# Tuning a nanobody against a MIP18 family-like protein

The target is a MIP18 family-like domain-containing protein from Actinomycetes.

Target sequence: MTTPTTPSPTTVADVEEAMRDVIDPELGINVVDLGLVYGIMLEQNTAVIDMTLTSAACPLTDVIEDQSAQALDGLVDGFRINWVWMPPWGPEKITSDGREQMRALGFNI

Starting nanobody, numbered sequentially along the chain: QVQLVESGGGLVQPGGSLRLSCAASGFLFDFYSMTWVRQAPGKGPEWIATIHVLGRTRYDDSTKGRFTISRDNAKNTLYLQMTSLKPEDTALYYCAKDKFPLGSLYSGDYDYRGPGTQVTVSS

In silico complex, binder last:
């Protein structure tokens, strides 16, 4: 006898953790640890993600959009990425894990 | 204040070599892809080469094998080593900073450029 487990409601923290599966293809580091995710909101189980870019190239935004769709599949009813350019990105936005990975790549951070 | 200052240009005979430098200041040089562009009189700007923050490089076909882009992050300096120079290489050469940090080898968006250094290849 087993009863299916009802999933807990999705939180902002769950969305942030899922976004750690979204990888910058040039560096191989996730967008959260690179400090590219400026904010996350949930609006009626739709994720609204404020992100900045490391490149304005159209194919890169498509890659990030596709990876986000895969990472959030089954977690939210929908999502959209709000691409923002302010405030300008700086290395202070990189998480401690991101800094460690950047140092392994040779950055003086 | 972002500053890019090129040097190393001059007059050289065909087959000669020059090394261009681009001294950078006012931004976190290590975190940006950097690009060399040239412009001959009466022509549009011509992309030459880009070097990514991890040191990967991409070159225009016409100069591939003759020109080498490199960077020294400790000195905030970008270089272009030019060899086997031809009269067609005569142009103003300038460096450009990618608008976005950690950018792509394929980005064409620059927010700053230097005044350039003249390279003249003539007999």
């Amino acid at each position: 006898m087993t009863t299916p487990t009802t999933p807990s409601p999705t939180t902002v923290a769950d969305v942030e953790e899922a976004m750690r599966d979204v990888i910058d293809p040039e560096l191989g580091i996730n967008v959260v640890d690179l400090g590219l995710v400026y904010g996350i909101m949930l609006e009626q189980n739709t994720a609204v993600i404020d992100m900045t870019l490391t490149s304005a190239a159209c194919p890169l935004t498509d890659v990030i959009e596709d990876q986000s769709a895969q990472a959030l599949d089954g977690l939210v009813d929908g999502f959209r990425i709000n691409w923002v350019w302010m405030p300008p990105w700086g290395p202070e936005k990189i998480t401690s894990d991101g800094r460690e990975q950047m140092r392994a790549l040779g950055f003086n951070i | 204040q972002v500053q890019l200052v090129e040097s190393g240009g001059g007059l050289v005979q065909p087959g000669g070599s020059l090394r261009l430098s681009c001294a950078a200041s006012g931004f976190l040089f290590d975190f940006y892809s950097m690009t060399w562009v040239r412009q001959a009189p009466g022509k549009g700007p011509e992309w030459i080469a880009t070097i990514h923050v991890l040191g990967r490089t991409r070159y225009d076909d016409s100069t591939k094998g003759r020109f080498t882009i490199s960077r020294d992050n400790a000195k905030n300096t970008l270089y272009l080593q030019m060899t086997s120079l031809k009269p067609e290489d005569t142009a103003l050469y300038y460096c450009a900073k990618d608008k976005f940090p950690l950018g792509s080898l394929y980005s064409g968006d620059y927010d700053y450029r230097g005044p350039g250094t003249q390279v003249t290849v003539s007999s």

All structures and binding changes described here come from computer predictions rather than experiments.

## 1. What do F31H, V53I, F100S and S104Y do together?

Prediction: Computed binding goes down, so the starting design remains the current lead. Its F31 lies against target W89, P91, M102, F107 and I109, and its F100 meets target T54, S55, A56 and W85. Replacing these rings with more polar side chains may cost hydrophobic contact, but the variant cannot be placed reliably, and no single substitution can be blamed.

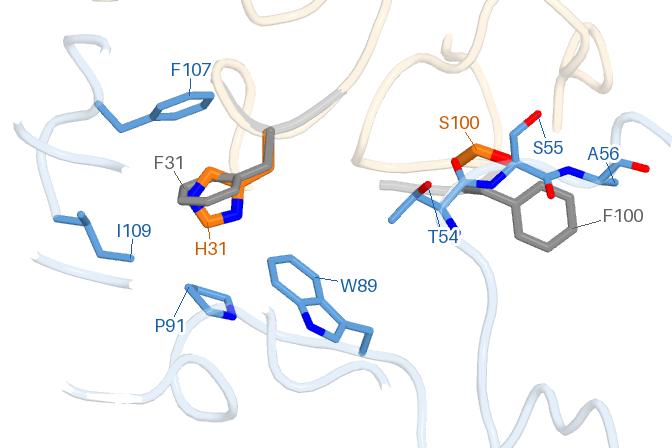
F31H and F100S overlaid on the earlier pose, with old side chains in gray, new ones in orange and target residues, including T54, W89 and F107, in blue. Dashes in these pictures mark polar contacts in a single prediction; the description keeps to bonds found in a majority of the models.

## 2. How does L102N fare?

Prediction: The substitution is predicted to be harmful and is dropped. Binder L102 rests on target L27 and W89. No dependable pose emerges with asparagine, whose polar amide probably suits these greasy neighbors poorly.

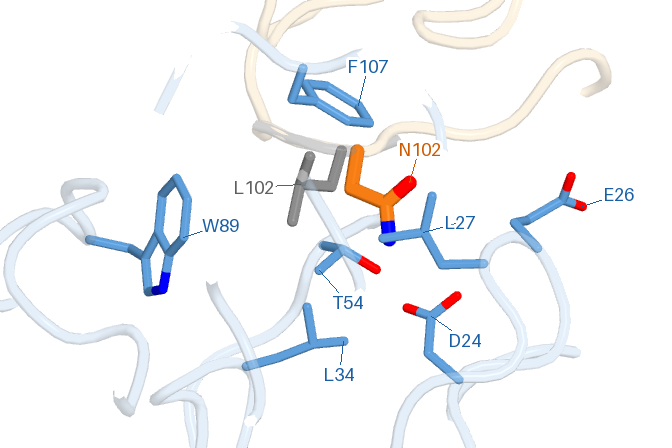
L102N overlaid on the earlier pose, near target L27, T54 and W89.

## 3. What happens with F31Y, L54V and D109E?

Prediction: Predicted affinity increases, and this variant becomes the current lead. Binder Y31 keeps target W89, P91 and F107 but loses M102 and I109. The shorter V54 retains only target L105, while E109, like the aspartate before it, just grazes target A56. These thinner contacts do not explain the gain.

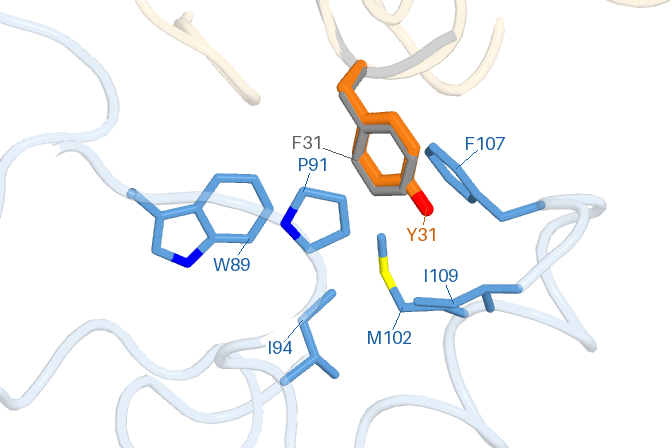
F31Y beside target W89, P91 and F107.

## 4. Does P101S change anything?

Prediction: Computed binding is about the same, and proline stays. Binder position 101 shifts from target W89 to P91, while binder L28 and Y31 leave P91 and F100 leaves target T54. In exchange, Y31 and R56 hydrogen-bond to the target backbone at N108 and P25, respectively, and L102 reaches target M102. The gains and losses may simply cancel.

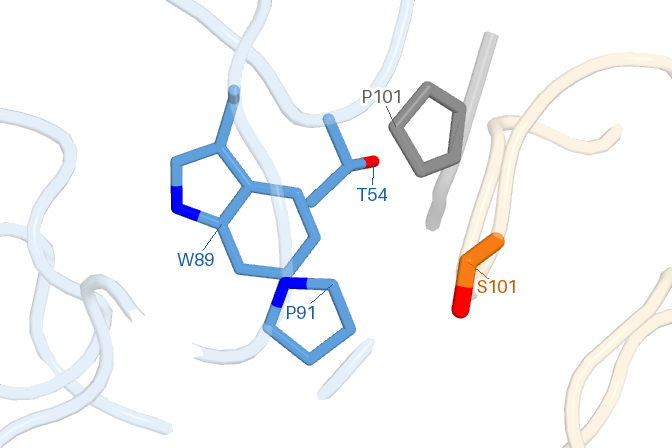
P101S with target T54, W89 and P91.

## 5. What about P101F?

Prediction: Predicted binding is much stronger, making this the current lead. Like serine, F101 trades target W89 for P91, with much the same rearrangement around it. Here, though, the backbone of binder S104 also hydrogen-bonds to target S55.

Since serine brings no benefit, removing proline is unlikely to be enough. The aromatic face of phenylalanine probably covers the ring of target P91 better than a small hydroxyl-bearing side chain can.

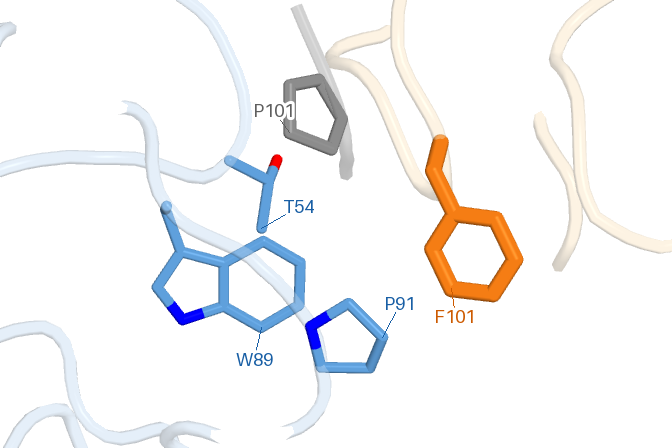
P101F with target T54, W89 and P91.

## 6. How do Y31W, V54L, F100N and L105I combine?

Prediction: The combination is predicted to be helpful, and all of it carries forward. Binder W31 gives up tyrosine's hydrogen bond to target N108 but adds P91 and M102 to its contacts with F107 and I109. Binder V54, which by now touches only target F107, becomes a leucine that also reaches target L27 and L105.

N100 stays against target S55, binder I105 preserves a backbone hydrogen bond to target E26, and binder L102 picks up target L27 and F107. Fuller hydrophobic coverage is a plausible cause, though no substitution is isolated.

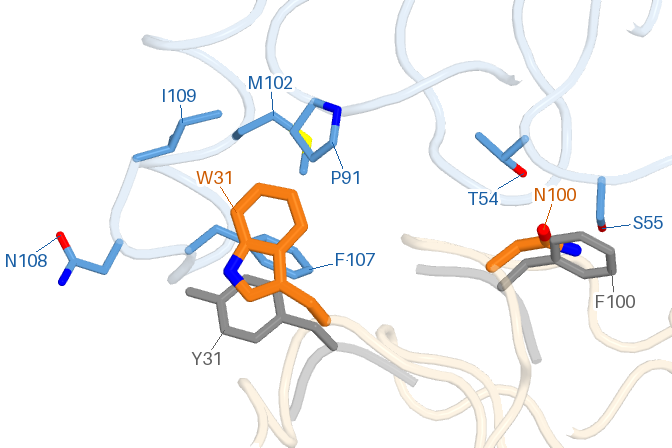
Y31W and F100N with target S55, P91, M102 and F107.

## 7. What does S104Q do?

Prediction: Predicted affinity decreases sharply, so serine is retained. In the current lead, S104 hydrogen-bonds to target E26 through its side chain and to target S55 through its backbone. Glutamine can form hydrogen bonds too, but may be too long for this arrangement. Its own contacts are uncertain.

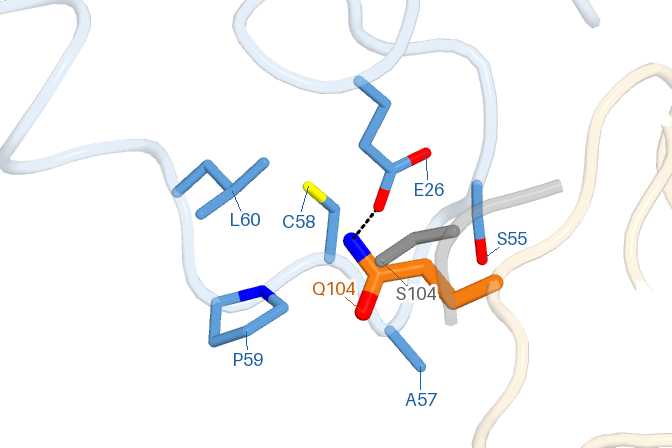
S104Q near target E26, S55 and L60.

## 8. How does the interface respond to H52K?

Prediction: The variant is far inferior by the score and is set aside. Binder H52 sits against target E26. Lysine might seem a natural partner for that acid, yet it yields no trustworthy pose. The compact ring may matter more here than a positive charge.

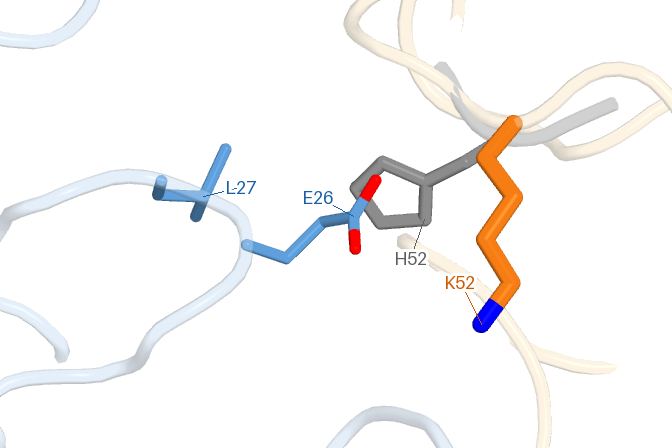
H52K beside target E26 and L27.

## 9. What follows from D30E, S104R and S107V?

Prediction: Computed binding goes down steeply, and the current lead stands. Binder E30 makes firmer contact with target F107 and hydrogen-bonds to the N108 backbone, while position 107 merely brushes target A57 instead of S55. R104 lies against target E26 and L60 without serine's hydrogen bonds, and binder L102 loses target L27. Those losses may outweigh the additions, although the substitutions cannot be separated.

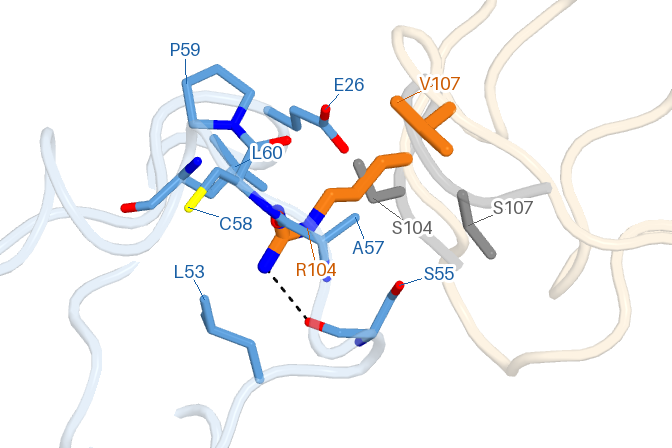
S104R and S107V with target E26, S55, A57 and L60.

## 10. What is the effect of S104D?

Prediction: Predicted binding is much weaker, and the substitution is discarded. Aspartate would put a negative charge where serine's hydroxyl bonds to the acidic target E26. Repulsion could add to the cost of losing that bond, but there is no reliable pose to check.

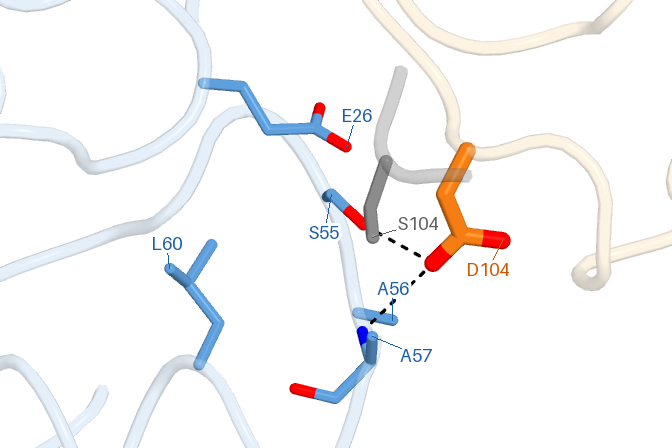
S104D near target E26, S55 and A56.

## 11. And what of S104K?

Prediction: Lysine is predicted to be very harmful, so S104 stays. Its charge complements target E26, but the complex cannot be modelled with confidence. With neutral, acidic and basic replacements all faring badly, serine's small size and hydrogen-bonding geometry look like the common requirement.

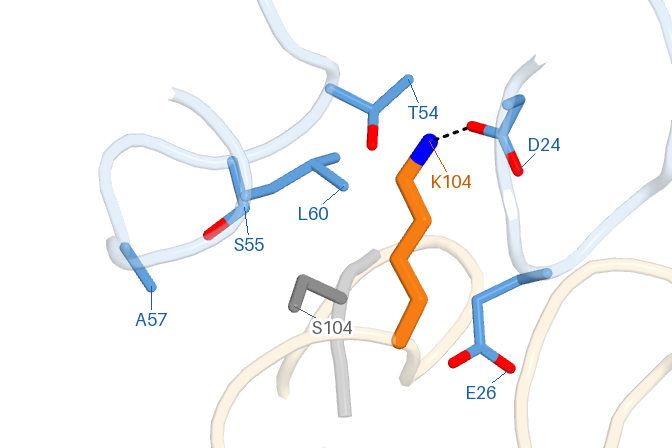
S104K near target D24, E26 and S55.

## 12. What difference does L102I make?

Prediction: Predicted affinity decreases greatly, and leucine is kept. I102 still meets target L27, T54, W89 and F107, but loses target M102 and its backbone hydrogen bond to T54. The backbone bonds from binder S104 to target S55 and from binder I105 to target E26 also disappear.

Binder H52 gains a hydrogen bond and R56 a salt bridge, both to target E26, apparently without compensating. Isoleucine branches closer to the backbone than leucine, which may disturb how the whole CDR3 loop sits.

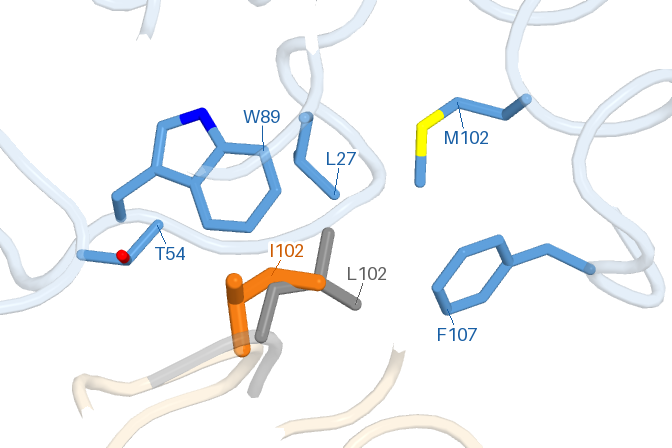
L102I among target L27, T54, W89, M102 and F107.

## 13. Where do W31H, L54F, F101L and S104P take the design?

Prediction: Computed binding goes far down, and none is adopted. The variant alters the binder's hydrophobic contacts around target L27, P91 and F107, while proline removes both the hydroxyl and the backbone NH of S104. Any of these could hurt, and without a credible pose the cause stays open.

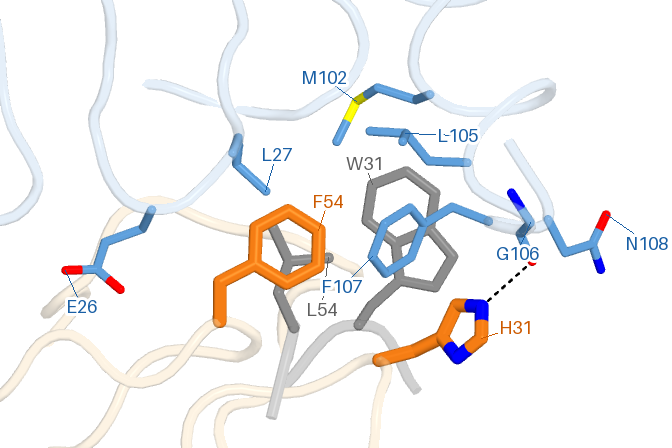
L54F and W31H with target L27, M102, L105 and F107.

## 14. How do D30A, R56S, L102F and S104K perform?

Prediction: By the score, this variant is greatly inferior to the current lead, which stays. Binder D30 and R56 only skim the target, whereas L102 and S104 are closely engaged. The new contacts are unresolved, but S104K is already very harmful alone, so little can be concluded about phenylalanine at 102.

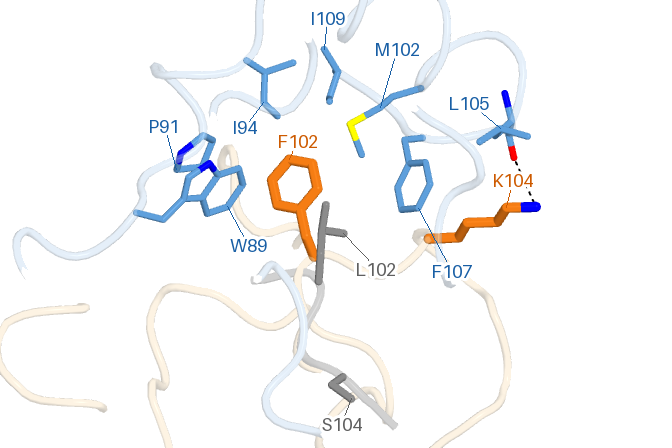
L102F and S104K with target W89, P91, M102 and F107.

## 15. What comes of W31S, L54P, N100L and I105P?

Prediction: Predicted binding is far weaker, leaving the current lead unchanged. Serine cannot span the surface that W31 covers, and prolines may distort the loops where L54 meets target L27 and the I105 backbone bonds to target E26. These remain guesses, since the variant finds no convincing placement.

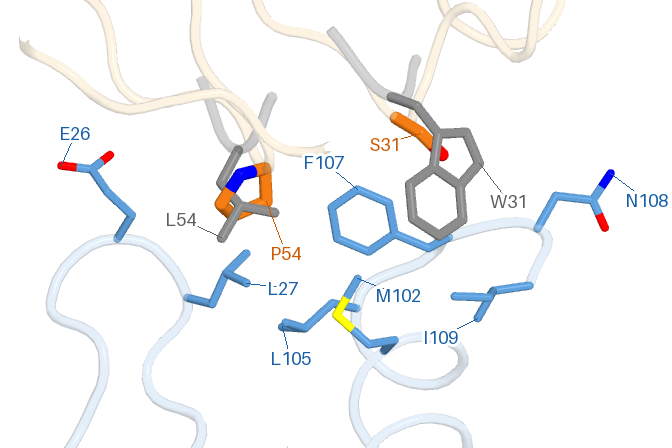
L54P and W31S with target L27, M102, F107 and I109.

## 16. Does G108Y matter?

Prediction: Computed binding goes up, and the variant becomes the current lead. Neither glycine nor tyrosine at binder position 108 touches the target consistently. Elsewhere, N100 gains a hydrogen bond to the backbone of target T54, and F101 adds target W89. The effect seems indirect: replacing a flexible glycine may steady CDR3 in a useful shape.

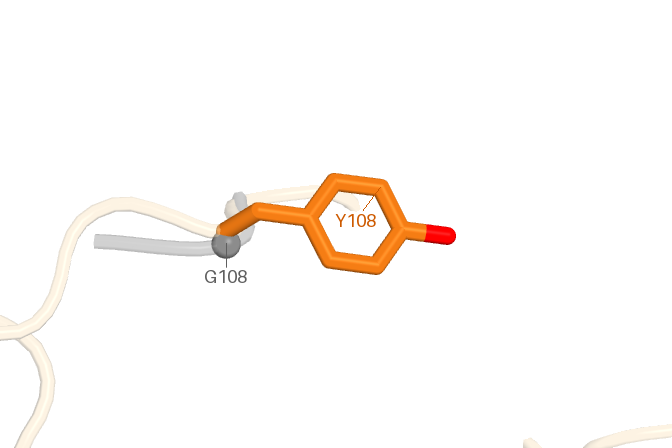
G108Y, with no target residue close enough to draw.

## What the predictions favor

The best design is variant 16, which carries F31W, F100N, P101F, L105I, G108Y and D109E relative to the start. Its predicted binding is much stronger than the starting nanobody's, and its interface is modelled with confidence.

Final sequence: QVQLVESGGGLVQPGGSLRLSCAASGFLFDWYSMTWVRQAPGKGPEWIATIHVLGRTRYDDSTKGRFTISRDNAKNTLYLQMTSLKPEDTALYYCAKDKNFLGSIYSYEYDYRGPGTQVTVSS

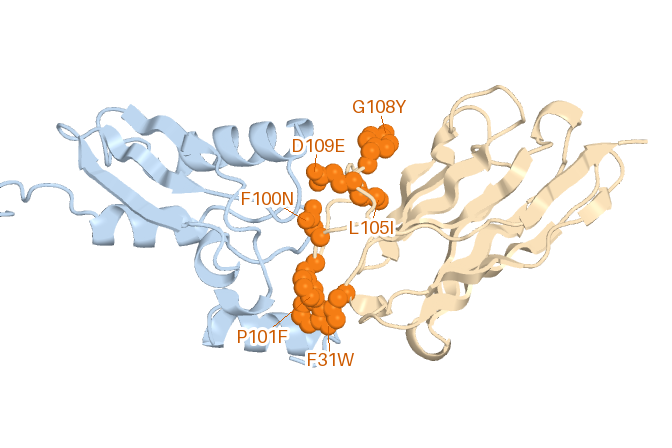
The final complex, with the target in pale blue, the binder in pale orange and side chains that differ from the start as orange spheres.

The predictions favor broad hydrophobic coverage of target L27, W89, P91, M102 and F107. The binder supplies it with aromatic rings at 31 and 101 and aliphatic side chains at V53, L54 and L102. Single substitutions give the clearest support for phenylalanine at 101 and leucine at 102, while W31 succeeds as part of a group. Binder Y106 extends the coverage to target P59 and L60.

Around target E26, T54 and S55, the preference appears to be for precise fit: histidine at binder position 52, serine at 104, and a CDR3 shape that allows hydrogen bonds from the N100 side chain and the backbone of L102, S104 and I105. Tyrosine at 108 may support that shape.

The predictions argue against larger or charged replacements for S104, against asparagine or isoleucine at 102, and against placing lysine at 52 simply because target E26 is nearby.